Editing a minibinder against Cryobacterium flavodoxin

The target, flavodoxin from Cryobacterium: MHARVVYDTTFGNTRTIAEVIAAELGQGTTTLSLGDLTDASLDGVDVLVVGCPINGWRPTERMQEFLHSLTPGSLTGVRAAAFDTRVKLFIHGDAAGKISHALHDAGATIVAKPQGFIVQGTEGPLAPGETGKAGAWAAFIGAELRATA

The starting binder, a 94-residue helical minibinder: QSEEAEVEEQLEELREENPEYAEMLDEVEKEEEEIIKEGKPEEFEKKPGFQQMVEEAKQMARQLKQQGYISQAIDFYLSPYLYYKYKEKKKALQ

Predicted structure:
């Protein structure tokens, strides 16, 4: 299994979630900021988890550019999941759902429902319990990957 | 009413001053009914303290706009804006 957690982050909260997810998925899983992405970054990846904050009702601009760069079929055979970080609002925008849809359109098999994680205020920190929730979500993904391997 | 007008006025001003967000705001307006439906306002408006949450969202939006955090200000204004649109529709159906 070659897994990677790809993220964009504004204040570090999404990076923290990405690191928790990578740790739970196990040895060899790495995180990668979109700012460090190269043409070879996804070579050989068979499990891809992608996340960013909700920024102006939608994924970050850098995440939108990444998703738009995916060619049809380029993620065939990849199993994927999406997450976002968000402020607590009674009606809120969406990034995880839009990411998940774009990954599926590129050919990936989606293995978990899109997941949001709450930040306090605008800059964080993450709300109490959110890193535990990220660990649990990643454990679910790991179980799904083993059950379908 | 005047609070609804304030939110609409502020979103319009943000749109005019920040054309890079105009397309996103147009999309939210186009998808308004779907977004409201998925948000299930009939459930959260019954929770204790909800009206205080609406006021706090507007206060945060004003602060973020003043500080130049435009995308965040838009997020905090859109939430009460959509709630007020839900109330407007609910009233019109009665």
């Amino acid at each position: 299994m070659h897994a990677r957690v790809v993220y964009d982050t504004t204040f570090g909260n999404t990076r923290t979630i990405a690191e928790v997810i990578a740790a739970e998925l196990g040895q060899g899983t790495t995180t990668l900021s979109l700012g460090d992405l190269t043409d070879a970054s996804l070579d050989g990846v068979d499990v891809l988890v992608v996340g960013c904050p909700i920024n102006g009702w939608r994924p970050t601009e850098r995440m939108q550019e990444f998703l738009h760069s995916l060619t049809p079929g380029s993620l065939t055979g990849v199993r994927a999941a999406a997450f976002d970080t968000r402020v607590k609002l009674f009606i809120h925008g969406d990034a995880a759902g839009k990411i998940s849809h774009a990954l599926h359109d590129a050919g990936a098999t989606i293995v978990a429902k899109p997941q949001g994680f709450i930040v306090q205020g605008t800059e964080g920190p993450l709300a109490p319990g959110e890193t535990g929730k990220a660990g649990a979500w990643a454990a679910f993904i790991g179980a799904e990957l083993r059950a379908t391997a | 009413q005047s609070e609804e007008a304030e939110v609409e006025e502020q979103l319009e001003e943000l749109r005019e001053e920040n054309p890079e967000y105009a397309e996103m705001l147009d999309e939210v307006e186009k998808e308004e009914e779907e977004i409201i439906k998925e948000g299930k306002p009939e459930e959260f408006e019954k929770k204790p303290g909800f009206q205080q949450m609406v006021e706090e969202a507007k206060q945060m939006a004003r602060q973020l706009k003043q500080q130049g955090y435009i995308s965040q200000a838009i997020d905090f204004y859109l939430s009460p804006y959509l709630y007020y649109k839900y109330k407007e529709k609910k009233k019109a159906l009665q």

The site is made of target loops. One carries Asn55, Gly56, Trp57 and Arg58, and another presents the largely hydrophobic Val87, Leu89, Phe90, Ile91 and His92, with Phe11 and Thr122 nearby. All structures and binding changes here are computed, and none has been checked by experiment.

Each design is made from the best so far, the baseline. Edited residues are always the binder's, and the residues they touch are the target's.

1. Methionine 24 to valine and alanine 57 to isoleucine. Met24, in helix 2, lies against Gly56, Trp57 and Arg58, and Ala57, in helix 4, touches Phe90. The predicted consequence for complex formation is a gain, so this becomes the baseline. Val24 keeps only Arg58, which binder Glu20 and Tyr21 now also contact, while Ile57 reaches both Leu89 and Phe90. Fuller coverage of that hydrophobic pair may help, though neither edit is isolated.

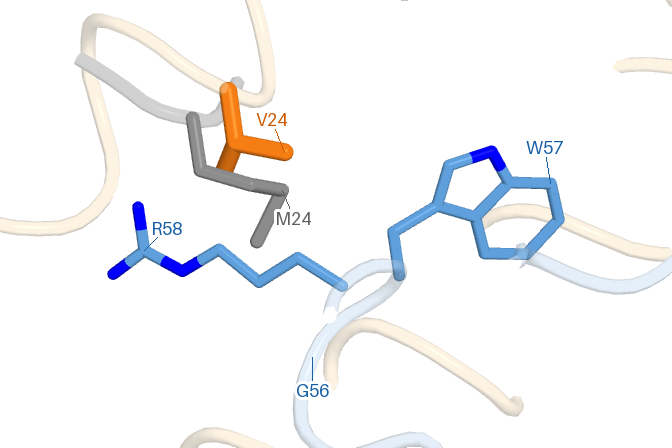
Methionine 24 to valine beside target Gly56, Trp57 and Arg58, with the old side chain gray, the new one orange and the target blue. Here and below, any dashes link polar atoms that lie close in one sampled model; the discussion ignores those that don't recur across predictions.

2. Valine 24 to methionine and phenylalanine 76 to leucine. Val24 touches Arg58, and Phe76, in helix 5, covers Val87, Leu89 and Thr122. Predicted affinity declines sharply. Met24 regains its old partners, but binder Glu20 and Tyr21 lose Arg58, and Leu76 misses Thr122. Either disturbance could contribute.

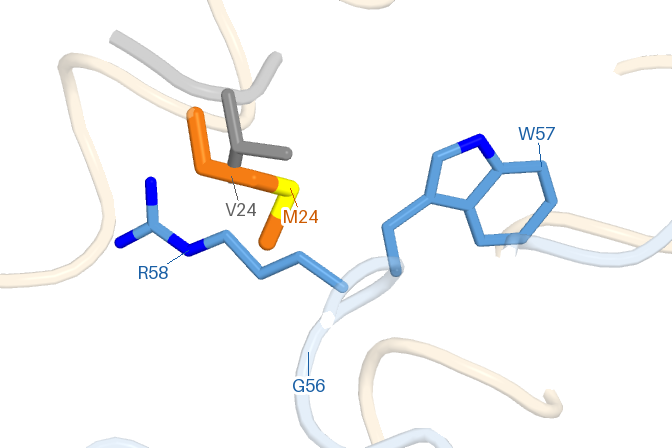
Valine 24 to methionine beside target Gly56, Trp57 and Arg58.

3. Glutamate 20 to tryptophan and isoleucine 57 to methionine. Glu20 hydrogen-bonds to Arg58 through its backbone, and Ile57 rests on Leu89 and Phe90. The binder is expected to hold on far more loosely than the baseline. Trp20 meets Glu61 instead, and binder Tyr21 also leaves Arg58. Met57 keeps both partners, but binder Phe44 loses Ile91 and Pro80 loses Phe90, suggesting a poorer fit on both loops.

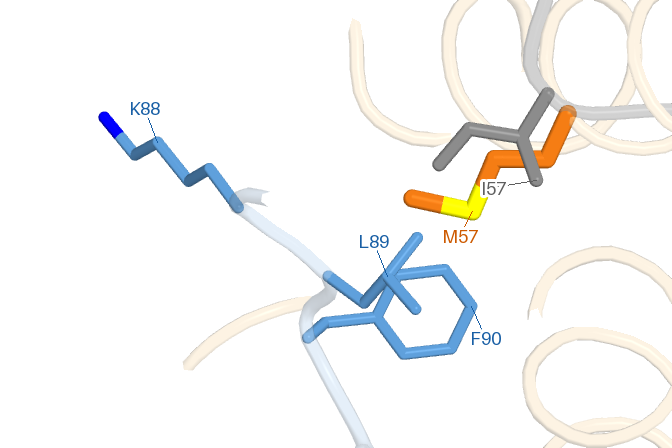
Isoleucine 57 to methionine near target Lys88, Leu89 and Phe90.

4. Methionine 53 to tryptophan, glutamine 72 to glycine and phenylalanine 76 to threonine. Met53 sits on Phe90, Gln72 grazes Phe11 and Thr122, and Phe76 covers Val87, Leu89 and Thr122. Modelled engagement wanes greatly, and no reliable pose emerges. Glycine and threonine both tend to weaken helices, so helix 5 may suffer.

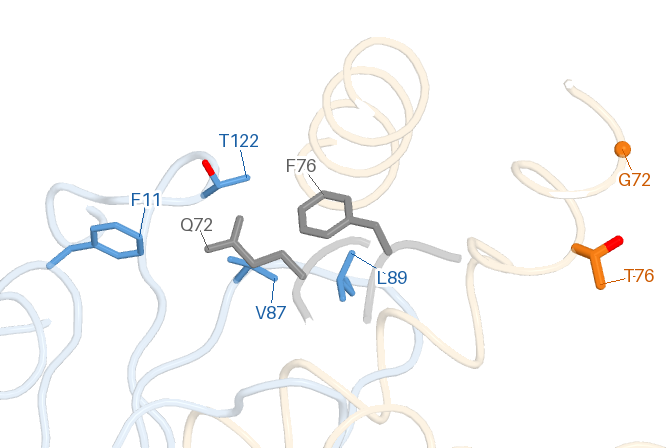
Phenylalanine 76 to threonine and glutamine 72 to glycine, overlaid on the earlier pose near target Phe11, Val87, Leu89 and Thr122.

5. Valine 24 to threonine, isoleucine 74 to arginine and phenylalanine 76 to tyrosine. Val24 touches Arg58, Ile74 skims Gly56, and Phe76 meets Val87, Leu89 and Thr122. The set seems to hurt predicted binding badly. The binder's placement is uncertain, so repulsion between the new arginine and target Arg58 is only a guess.

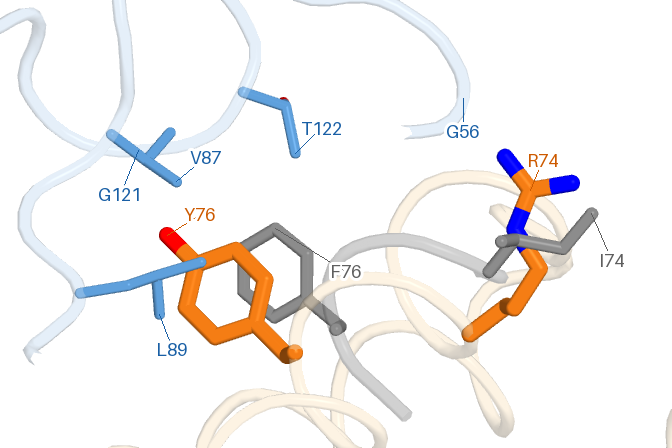
Phenylalanine 76 to tyrosine and isoleucine 74 to arginine near target Gly56, Val87 and Leu89.

6. Glycine 39 to asparagine, leucine 64 to glycine and aspartate 75 to serine. Gly39 hardly reaches Phe90, Leu64 touches Thr122, and Asp75 hydrogen-bonds to the backbone of Gly56 and Trp57. The computed result for complex formation is a large loss, with no trustworthy pose. Serine may be too short to replace aspartate's bonds, and glycine removes the side chain facing Thr122.

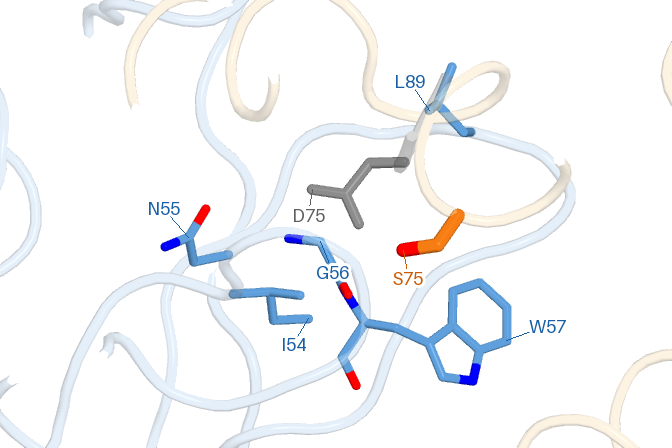
Aspartate 75 to serine beside target Asn55, Gly56 and Trp57.

7. Glycine 39 to tyrosine, phenylalanine 76 to tyrosine and leucine 78 to asparagine. Gly39 grazes Phe90, Phe76 covers Val87, Leu89 and Thr122, and Leu78 leans on Trp57. Predicted affinity improves, and all three edits join the baseline. Tyr39 lies against Phe90, Ile91 and His92 and hydrogen-bonds to both the backbone and side chain of His92. Tyr76 keeps Val87 and Leu89, and Asn78 keeps Trp57. The added contacts make Tyr39 the likeliest contributor, but it is not tested alone.

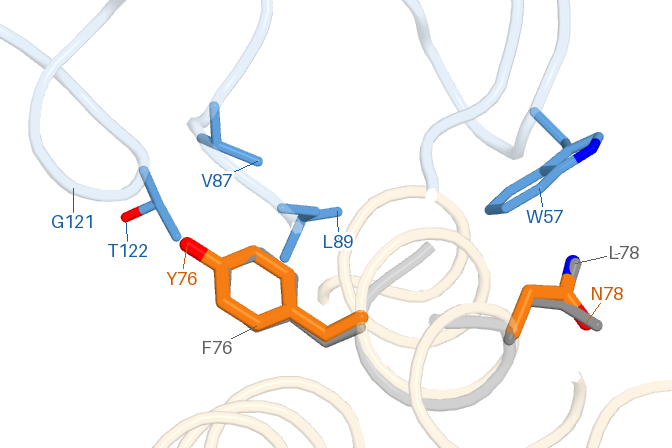
Phenylalanine 76 to tyrosine and leucine 78 to asparagine near target Trp57, Val87 and Leu89.

8. Phenylalanine 44 to glutamine, isoleucine 74 to valine and tyrosine 83 to glutamine. Phe44 contacts Phe90 and Ile91, Ile74 now rests on Gly56, and Tyr83 meets Phe90. The modelled grip is much looser than the baseline's, and the pose is unresolved. Two polar amides probably shelter Phe90 less well than two aromatic rings.

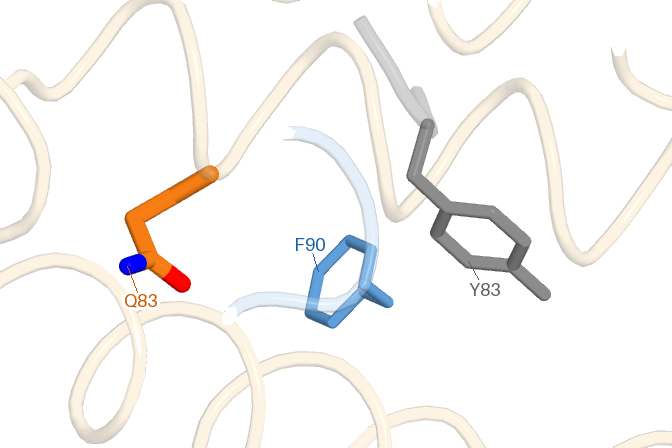
Tyrosine 83 to glutamine, overlaid on the earlier pose beside target Phe90.

9. Isoleucine 35 to serine and tyrosine 83 to phenylalanine. Ile35 brushes Trp57 and Ile91, and Tyr83 touches Phe90. Predicted engagement falls steeply, leaving no dependable pose. These modest contacts do not explain so large a drop; Ile35 might support the binder's own fold.

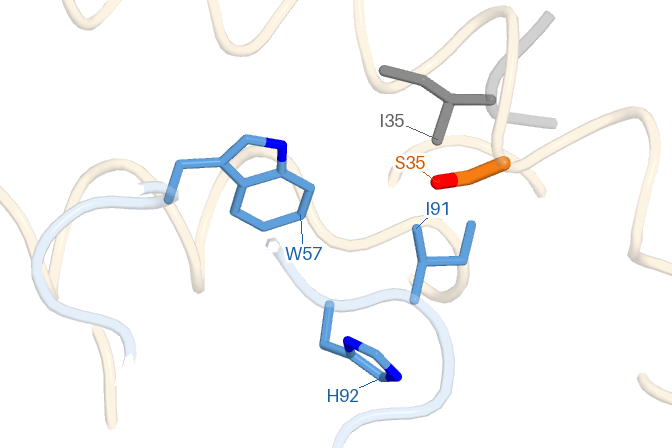
Isoleucine 35 to serine, overlaid on the earlier pose near target Trp57, Ile91 and His92.

10. Leucine 64 to valine and tyrosine 76 to phenylalanine. Leu64 touches Thr122, and Tyr76 covers Val87 and Leu89. The pair looks very damaging to computed binding, and the binder cannot be placed confidently. Earlier baselines accommodate Phe76, which casts suspicion on the shorter, branched valine, though the hydroxyl could matter in this background.

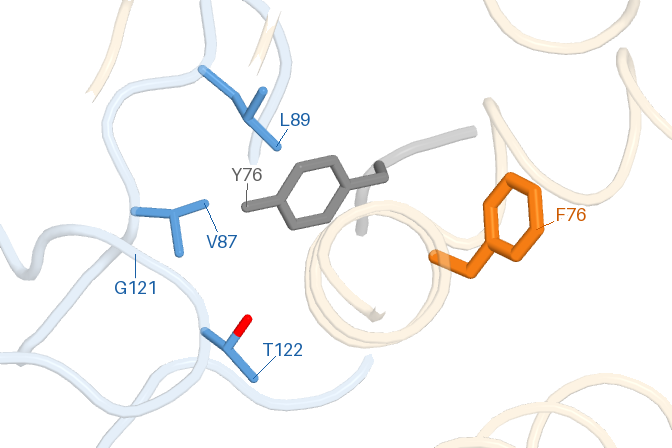
Tyrosine 76 to phenylalanine near target Val87, Leu89, Gly121 and Thr122.

11. Tyrosine 39 to leucine, tyrosine 76 to leucine and asparagine 78 to leucine. Tyr39 spans Phe90 to His92, Tyr76 meets Val87 and Leu89, and Asn78 touches Trp57. Complex formation takes a heavy predicted loss. Leu39 retains only Ile91 and Leu76 only Leu89, while Leu78 stays on Trp57. Reduced coverage and the missing His92 bonds are plausible causes.

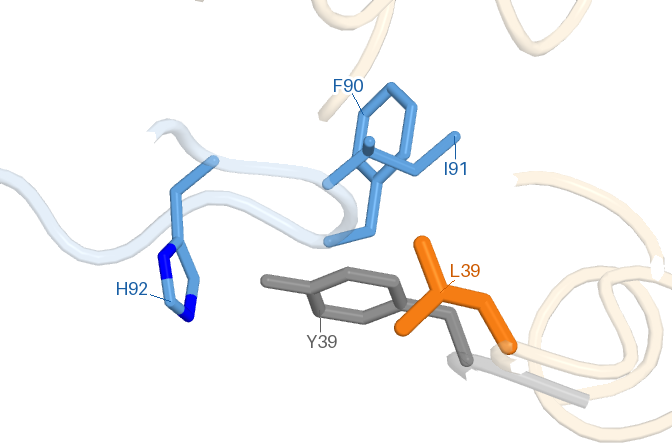
Tyrosine 39 to leucine beside target Phe90, Ile91 and His92.

12. Phenylalanine 44 to tyrosine and isoleucine 57 to valine. Phe44 contacts Phe90 and Ile91, and Ile57 contacts Leu89 and Phe90. Computed affinity drops a long way. Tyr44 loses Ile91, and both Val57 and binder Tyr39 lose Phe90. This hydrophobic cluster seems sensitive to small changes in shape or polarity.

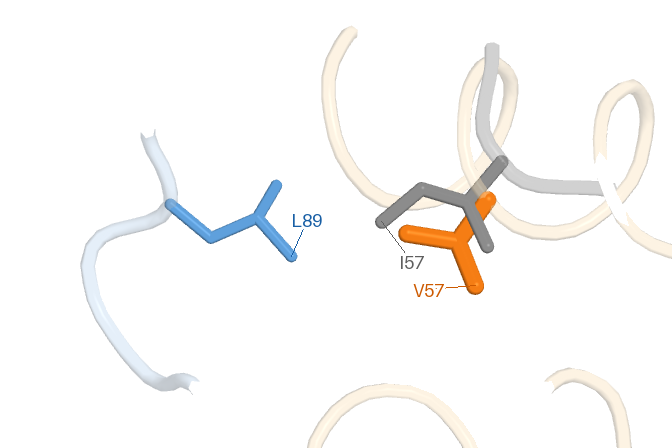
Isoleucine 57 to valine beside target Leu89, with the old binder overlaid on the new pose.

13. Methionine 53 to tyrosine, glutamine 72 to valine and tyrosine 83 to phenylalanine. Met53 now only skims Phe90, Gln72 grazes Phe11, and Tyr83 rests on Phe90. The binder is predicted to hold far more weakly than the baseline. Without a credible pose the cause stays open, although sharing Phe83 with design 9 hints that the hydroxyl matters.

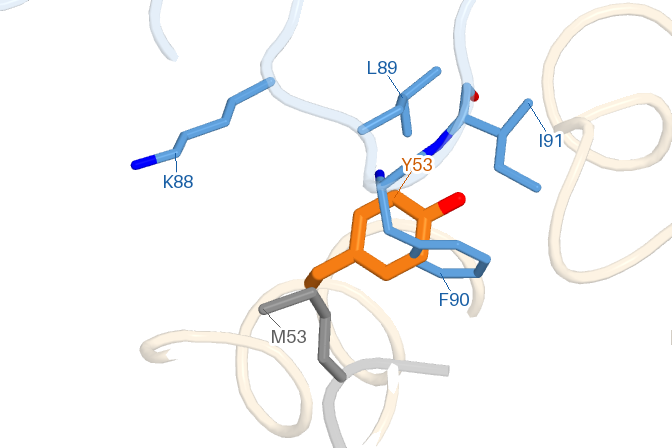
Methionine 53 to tyrosine, overlaid on the earlier pose near target Lys88 through Ile91.

14. Tyrosine 21 to phenylalanine, tyrosine 39 to methionine and serine 71 to aspartate. Tyr21 lies on Arg58, Tyr39 spans Phe90 to His92, and Ser71 hydrogen-bonds to Asn55 and, backbone to backbone, Gly56. Modelled engagement fades drastically, with no settled pose. Methionine lacks tyrosine's bonding hydroxyl, and aspartate may fit poorly against Asn55.

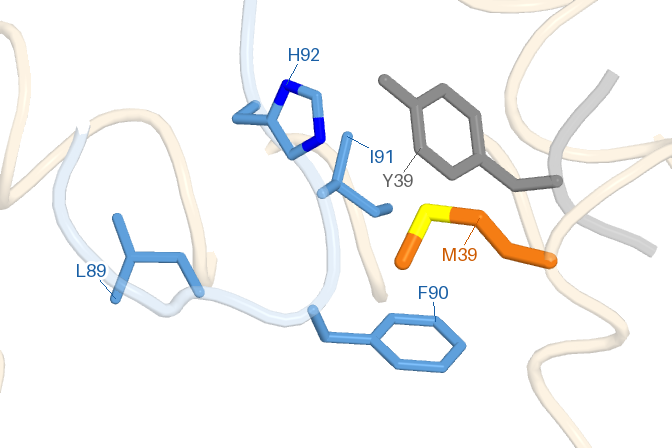
Tyrosine 39 to methionine near target Leu89 through His92.

15. Serine 71 to valine, glutamine 72 to leucine and asparagine 78 to alanine. Ser71 bonds to Asn55 and Gly56, Gln72 brushes Phe11, and Asn78 meets Trp57. These edits appear to harm predicted binding severely, and the pose is uncertain. Valine's side chain cannot hydrogen-bond to Asn55, which may be part of the reason.

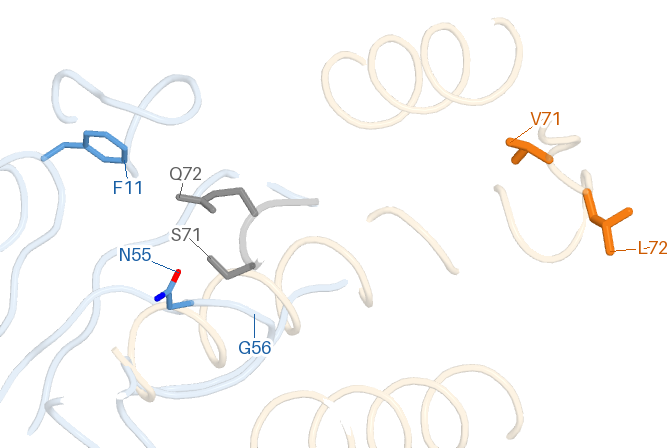
Serine 71 to valine and glutamine 72 to leucine, overlaid on the earlier pose near target Phe11, Asn55 and Gly56.

16. Tyrosine 39 to phenylalanine, isoleucine 57 to leucine and leucine 82 to tryptophan. Tyr39 spans Phe90 to His92, Ile57 covers Leu89 and Phe90, and Leu82 bridges Trp57 and Ile91. The predicted effect on complex formation is a large loss. The pose shifts, with Phe39 keeping only Ile91 and Leu57 only Phe90. Trp82 retains both partners, but its bulk may displace the binder, and the lost His92 bonds probably add to the cost.

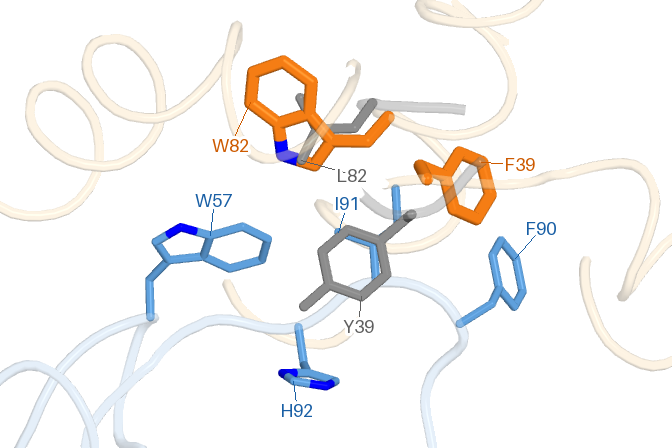
Tyrosine 39 to phenylalanine and leucine 82 to tryptophan near target Trp57, Phe90, Ile91 and His92.

Design 7 is the best overall. It carries Val24, Tyr39, Ile57, Tyr76 and Asn78, has a confidently modelled interface, and is predicted to bind far better than the start.

Its sequence: QSEEAEVEEQLEELREENPEYAEVLDEVEKEEEEIIKEYKPEEFEKKPGFQQMVEEIKQMARQLKQQGYISQAIDYYNSPYLYYKYKEKKKALQ

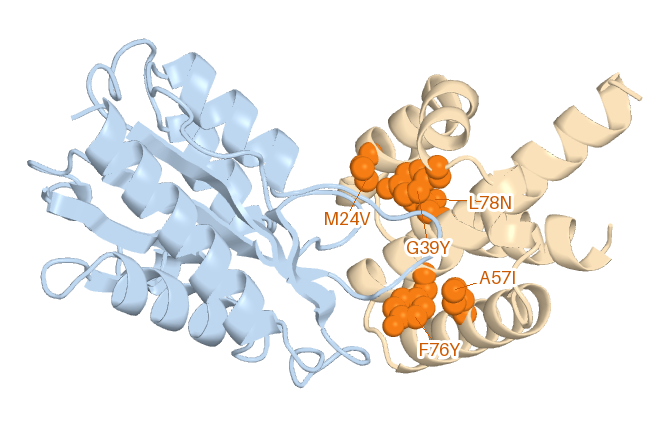
The final complex, with the target pale blue, the binder pale orange and side chains that differ from the start as orange spheres.

So what does this target want? Every design combines edits, so single-position preferences are inferences. The predictions favor a close hydrophobic fit around target Phe90, supplied by binder Phe44, Phe50, Val54, Ile57, Pro80 and Tyr83. They also favor a tyrosine at 39 that bonds to His92, an aromatic ring at 76 over Val87 and Leu89, and leucine at 64 against Thr122.

On the other loop, they favor small polar Ser71 for Asn55 and Asp75 for the backbone of Gly56 and Trp57. Binder Val28, Asn78 and Leu82 cover Trp57, while Tyr21, Val24 and the backbone of Glu20 meet Arg58. The predictions disfavor designs that make the Phe90 cluster more polar, shrink position 76, remove the hydrogen-bonding groups at 39, 71 or 75, or put glycine into the contacting helices.